Designing a minibinder against a Gallaecimonas acetyltransferase

Target, [ribosomal protein bS18]-alanine N-acetyltransferase from Gallaecimonas, or possibly one domain of it: MTFSTASPADLPALQFIESHQDYPWSETQLASCFGEGYRVRLLWQDNLTVGFSICQRVLDESTLFNICVLPACRGLGFGKLLMDDLIVEARAAGDSAIFLEVRASNSEAIGLYRRMGFEEVGRRKGYYPTVSTREDALVMRFSLDKV

Starting minibinder, 94 residues: MSEAQEIMNRLVRVYDRYEALPEPSLELIEEMLDLIRELAEKYPKNQREMLAEIKEEYEKHVDLYENGTPEELIDQLKSFIKYLFRENPPGGAP

Predicted starting complex, target first:
């Protein structure tokens, strides 16, 4: 398993992986993640991209905006590897915290984040669309206050 | 990139310039306050909650500029900038 930092040339790989999500980002949304402060990381198994993360650092904190693992690769700990990569980078950069938002119904992801030390710090009513209505987002935070 | 996102990116760059100087710069503080005012005027009109928060923060920062200390103002500006980016994910997606 290896990591690389994506460039705009990797957009097709991001789109391929993202297309398997229940609520995929558009190509425009993915393409907008190569601006200032963004860091897009690819997780490789041999020659195959199996997942990615999209994070933005602003001043002294980072926000995880998207994390995705190919369906055939889920349940193998690759989500944790992507999160570990993010935490290592944020700590090395001197961030004070990492934030993320997650659908309230995504119990598996929430469980992972809690086991890794993220804590719920807020909730946004009706933040995420669904097929017929809207769903709450949980706002979670990981503290990096110690060097 | 939307007009609001461009203004937010400029705000970060002005903040970084302010922090890089050996002494406080009133010119850069005024530039940051002007950018926040511009956000309050140009933010998408159908996002009333976000617009209200931007206007409220602008008024609080103006009050701190006129009546508070630079340290208090800069701490508040830093916190607000981070908040703005968290509330505005890439490409306007939730």
């Amino acid at each position: 398993m290896t990591f690389s930092t994506a460039s705009p040339a990797d957009l097709p790989a991001l789109q391929f992986i993202e297309s398997h999500q229940d609520y995929p980002w558009s190509e425009t949304q993915l393409a907008s993640c190569f601006g200032e402060g963004y860091r897009v990381r690819l997780l490789w198994q041999d020659n195959l991209t199996v997942g990615f993360s999209i994070c933005q650092r602003v001043l002294d904190e980072s926000t995880l905006f998207n994390i995705c693992v190919l369906p055939a690769c889920r349940g193998l700990g690759f989500g944790k590897l992507l999160m570990d990569d993010l935490i290592v980078e944020a700590r090395a950069a001197g961030d004070s915290a990492i934030f993320l938002e997650v659908r309230a119904s995504n119990s598996e992801a929430i469980g992972l984040y809690r086991r890794m030390g993220f804590e719920e710090v807020g909730r946004r009513k009706g933040y995420y669309p669904t097929v017929s209505t809207r769903e709450d987002a949980l706002v979670m935070r990981f503290s990096l206050d110690k060097v | 990139m939307s007009e609001a996102q461009e203004i937010m990116n400029r705000l970060v760059r002005v903040y970084d310039r302010y922090e890089a100087l050996p002494e406080p710069s009133l010119e850069l503080i005024e530039e940051m306050l002007d950018l926040i005012r511009e956000l309050a005027e140009k933010y998408p009109k159908n996002q009333r909650e976000m617009l209200a928060e931007i206007k409220e923060e602008y008024e609080k920062h103006v009050d701190l500029y006129e009546n508070g200390t630079p340290e208090e103002l800069i701490d508040q500006l830093k916190s607000f900038i981070k908040y703005l980016f968290r509330e505005n994910p890439p490409g306007g997606a939730p």

The target site includes an acidic patch at D60 and E61, beside hydrophobic V58 and L59, and an aromatic surface formed by W25, Y38 and F65. The binder meets it with helices 1 and 4 and a proline-rich tail. All structures and outcomes here are computed, not measured. Each design is made from, and compared with, the best so far, called the incumbent.

1. What does K82D do in binder helix 4, where the lysine lies against target L59 and E61 and forms salt bridges with D60 and E61? Result: The modelled interaction gets much weaker, and the binder cannot be placed reliably. Reversing the charge probably turns attraction to the acidic patch into repulsion.

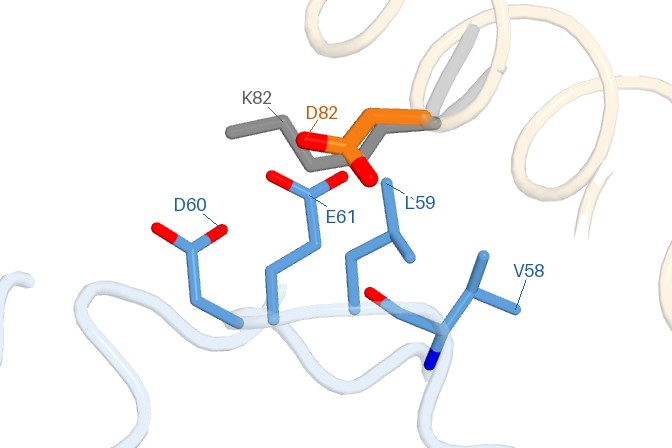
K82D overlaid on the earlier pose, with the old side chain gray, the new one orange and target V58, L59, D60 and E61 blue. These views use one predicted model apiece and draw its polar contacts as dashes; only those that persist from model to model count as bonds in the text.

2. Binder I81, also in helix 4, rests on target L59. How does I81R fare? Result: It scores far below the incumbent, with no dependable binding position. A long, charged arginine is likely a poor substitute for a compact hydrophobic partner to leucine.

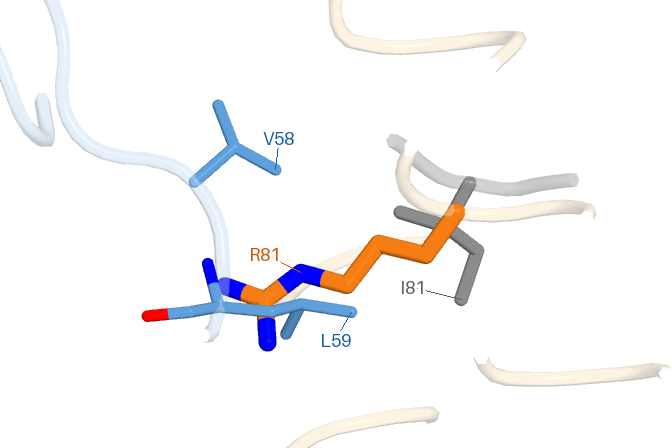
I81R overlaid on the earlier pose, beside target V58 and L59.

3. Binder R13 in helix 1 forms a salt bridge with target E36, while P90 in the tail nestles against target W25, C33, Y38 and F65. What follows from R13K and P90S together? Result: The pair is predicted to be harmful, and its contacts are uncertain. Lysine keeps the charge with a different shape, and serine gives up proline's ring, but this design cannot separate their effects.

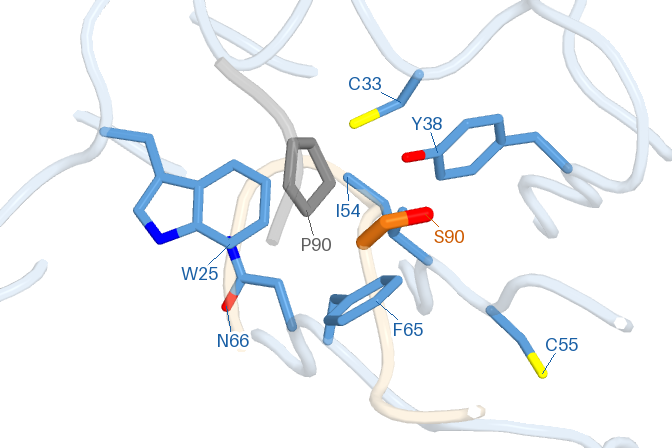
P90S overlaid on the earlier pose, among target residues including W25, C33, Y38 and F65.

4. What if R13Y alone replaces the binder arginine that pairs with target E36? Result: This is expected to reduce affinity sharply, and no trustworthy arrangement of the complex emerges. Neutral tyrosine cannot form the salt bridge, a plausible cause of the loss.

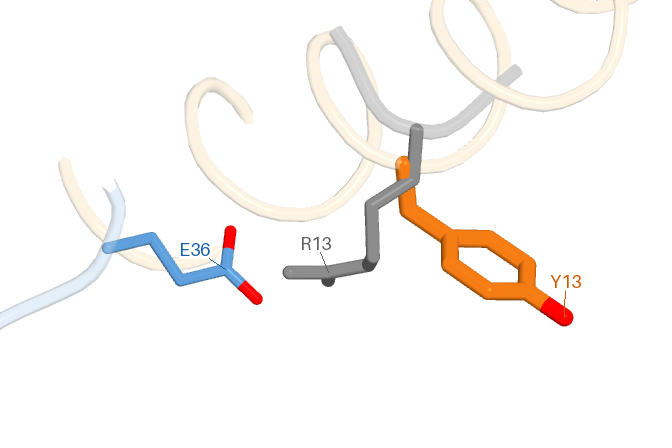
R13Y overlaid on the earlier pose, near target E36.

5. Binder R86 in helix 4 makes a salt bridge with target E61 and leans on F99. What is the effect of R86D? Result: The design scores far below the incumbent, its placement unresolved. Aspartate probably repels E61 and is too short to reach F99.

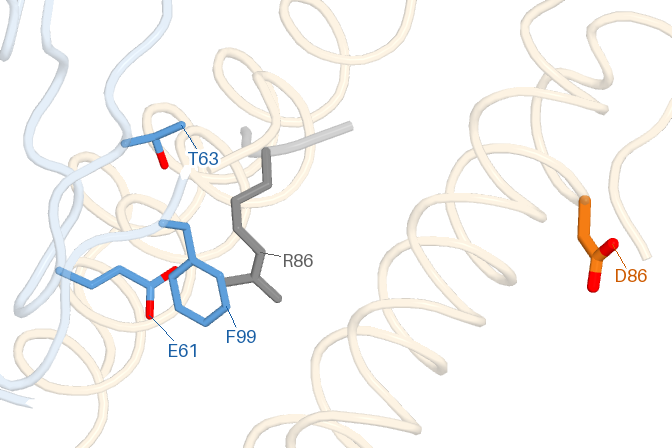
R86D overlaid on the earlier pose, with target E61, T63 and F99.

6. How does P90E affect the binder's tail, where the proline touches target W25, C33, Y38 and F65? Result: The modelled interaction gets weaker. The new contacts cannot be assigned with confidence, but a charged, flexible side chain seems ill suited to this largely aromatic surface.

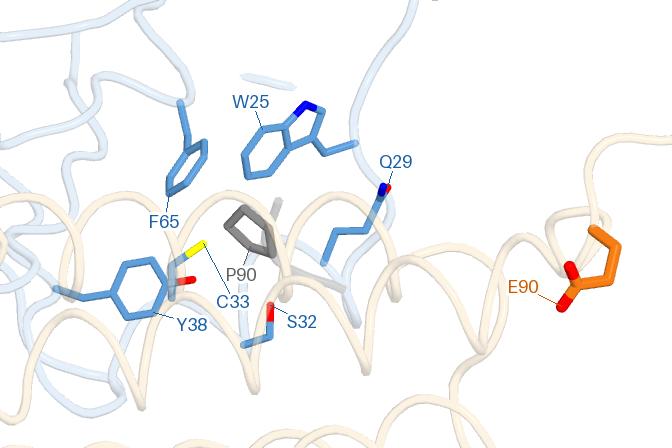
P90E overlaid on the earlier pose, among target residues including W25, C33, Y38 and F65.

7. Binder R48 in helix 3 has no lasting contact with the target. What does R48P do? Result: It scores above the starting design and becomes the incumbent. The proline has no steady partner on the target either, so the contacts do not explain the gain.

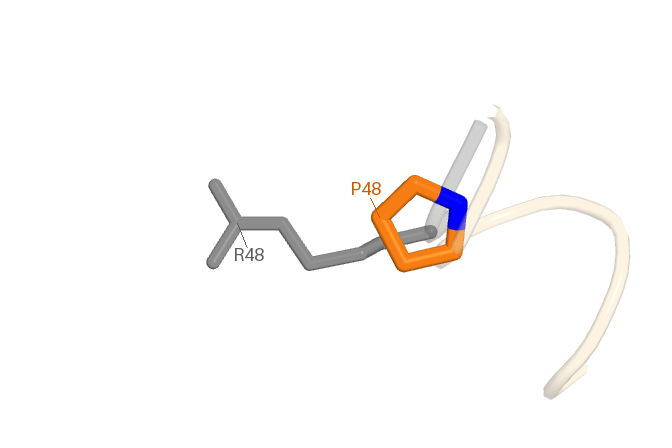
R48P, with no target residue near enough to be drawn.

8. With R48P in place, what happens when P90S alone removes the binder ring that meets target W25, C33, Y38 and F65? Result: The replacement is expected to reduce affinity. Serine hydrogen-bonds to target Y38, including through the backbone. Elsewhere, binder V12 and R13 settle against target L59 and E36 respectively, while binder K78 loses its packing with target D60. The new contacts apparently do not repay the loss of proline's fit and rigidity.

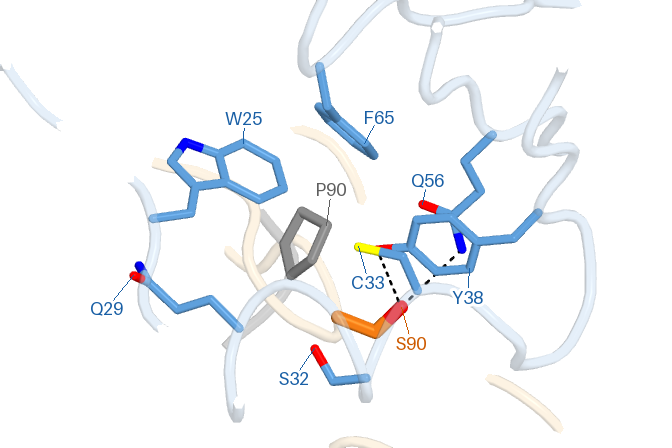
P90S with surrounding target residues, including W25, C33, Y38 and F65.

9. Binder N9 in helix 1 only grazes target E36. Does N9Q make a difference? Result: It is predicted to be harmless, scoring about level with the incumbent, and is not kept. The longer amide brushes target E36 and Q56, probably too lightly to matter.

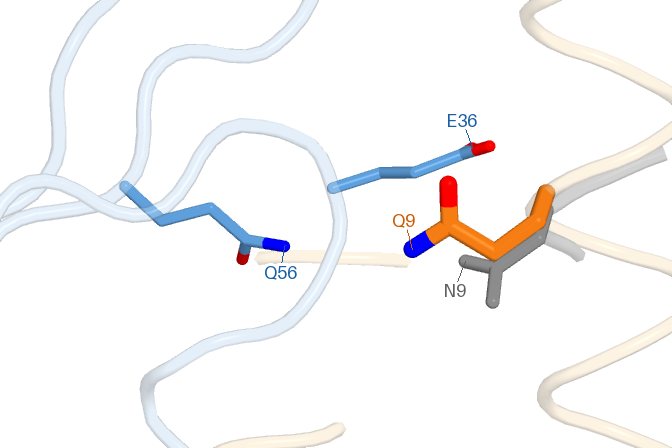
N9Q near target E36 and Q56.

10. In binder helix 4, K82 engages target L59, D60 and E61, and F85 sits against target V58. How do K82R and F85L fare together? Result: The modelled interaction gets much weaker, leaving the binding position in doubt. Positive charge and hydrophobicity are both preserved, so shape may matter here, though neither replacement can be blamed individually.

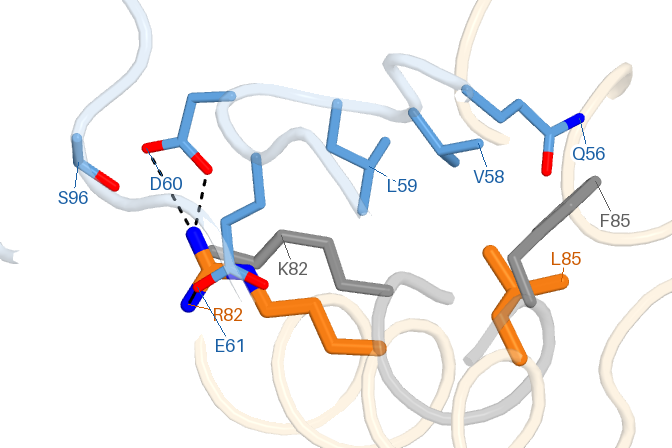
K82R and F85L with target residues including V58, L59, D60 and E61.

11. Binder R86 contacts target E61 and F99, and binder P90 covers the aromatic surface. What comes of combining R86A with P90G? Result: The pair is predicted to be very harmful. Backbone hydrogen bonds now link binder A86 to target R124, and binder G90 and G91 to target Y38. Binder E87 loses its salt bridge with target R124, and binder P94 parts from target Y127. Stripping both side chains probably costs more in packing and charge pairing than the backbone can recover.

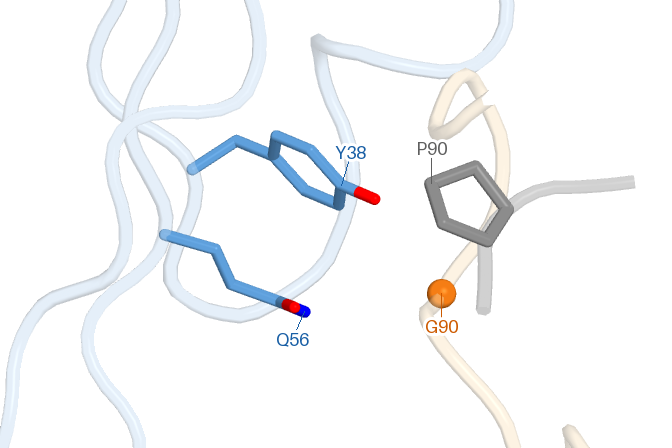
P90G near target Y38 and Q56, with the old binder overlaid on the new pose.

12. What does F85H do on its own, where the binder's phenyl ring meets target V58? Result: It is expected to enhance affinity and joins R48P in the incumbent. Histidine still lies against V58. A smaller, more polar ring may suit a spot close to target Q56, although the unchanged contact does not establish why.

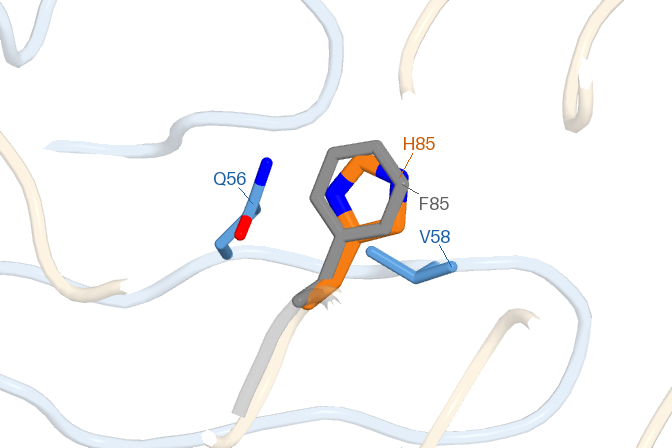
F85H beside target Q56 and V58.

13. Binder A93 in the tail makes only glancing contact with target Q29. How does A93P compare? Result: The modelled interaction gets stronger, and the replacement is carried forward. The proline rests on target Y127, and neighbouring binder P94 gains a backbone hydrogen bond to target R134. Proline may stiffen the tail in a shape that fits this edge of the site.

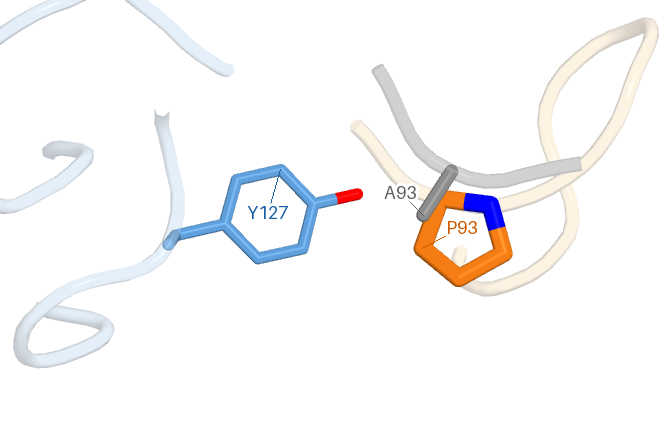
A93P beside target Y127.

14. What about K60E, a charge reversal in binder helix 3 at a lysine with no persistent target contact? Result: Predicted affinity is essentially unchanged, so the incumbent stays. The glutamate also remains off the interface. Binder P93 loses its packing against target Y127, suggesting that this contact is dispensable.

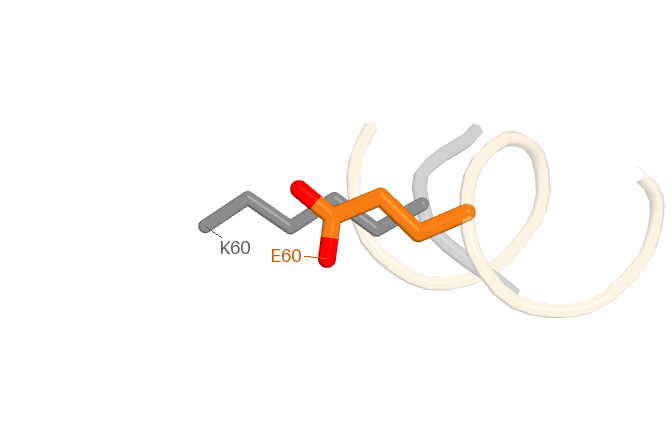
K60E, with no target residue close enough to be shown.

15. Binder H61 in helix 3 has no regular target partner, while E87 in helix 4 forms a salt bridge with target R124 and lies near target E101. What do H61M and E87A do together? Result: The pair is predicted to be helpful, and both enter the incumbent. M61 makes no steady contact, and A87 just skims target R124 and Y127. Packing is lost between binder R86 and target E61, though their salt bridge remains, and between binder P93 and target Y127. Relieving repulsion from E101 may outweigh losing the bridge to R124, but H61M could also be responsible.

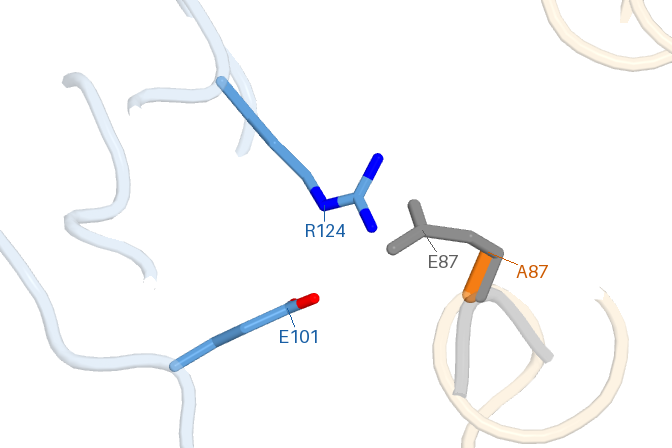
E87A near target E101 and R124.

16. Binder R86 now pairs with target E61 and lies along T63 and F99. What is the effect of R86M? Result: The design scores below the incumbent. Methionine keeps the packing against T63 and F99 but lacks the salt bridge, which suggests, in line with R86D, that the positive charge itself matters.

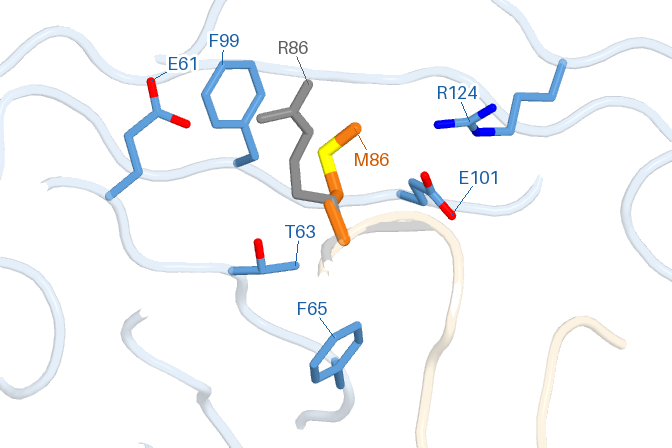
R86M with target residues including E61, T63 and F99.

The best overall is design 15, which carries R48P, H61M, F85H, E87A and A93P. It scores far above the starting design, and its interface is predicted with confidence.

Its sequence: MSEAQEIMNRLVRVYDRYEALPEPSLELIEEMLDLIRELAEKYPKNQPEMLAEIKEEYEKMVDLYENGTPEELIDQLKSFIKYLHRANPPGGPP

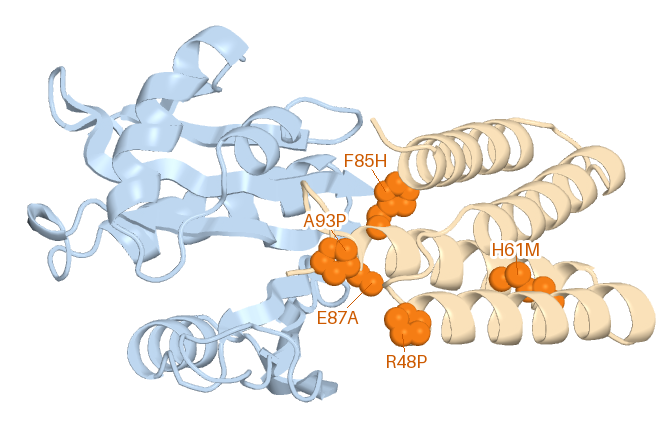
The whole final complex, with the target pale blue, the binder pale orange and side chains that differ from the start as orange spheres.

What does this target want from a binder? The predictions favor positive side chains facing its acidic residues: binder K82 at target D60 and E61, R86 at E61, and R13 at E36. Binder K78 also pairs with target D60, though no design tests it. Beside these charges, they favor a hydrophobic residue such as binder I81 against target L59, and histidine over phenylalanine at binder position 85 against target V58.

In the binder's tail, the predictions favor proline at 90, where the ring meets target W25, C33, Y38 and F65, and at 93, which may help position binder P94 against target Y127, Y128 and R134. Binder P48 is favored for reasons the contacts leave open, and M61 and A87 are supported only as a pair.

The models argue against acidic residues at binder positions 82, 86 and 90, arginine at 81, losing the charge at 13 or 86, and trading the P90 ring for hydrogen bonds. Even conservative replacements in helix 4, such as K82R with F85L, can carry a large predicted cost.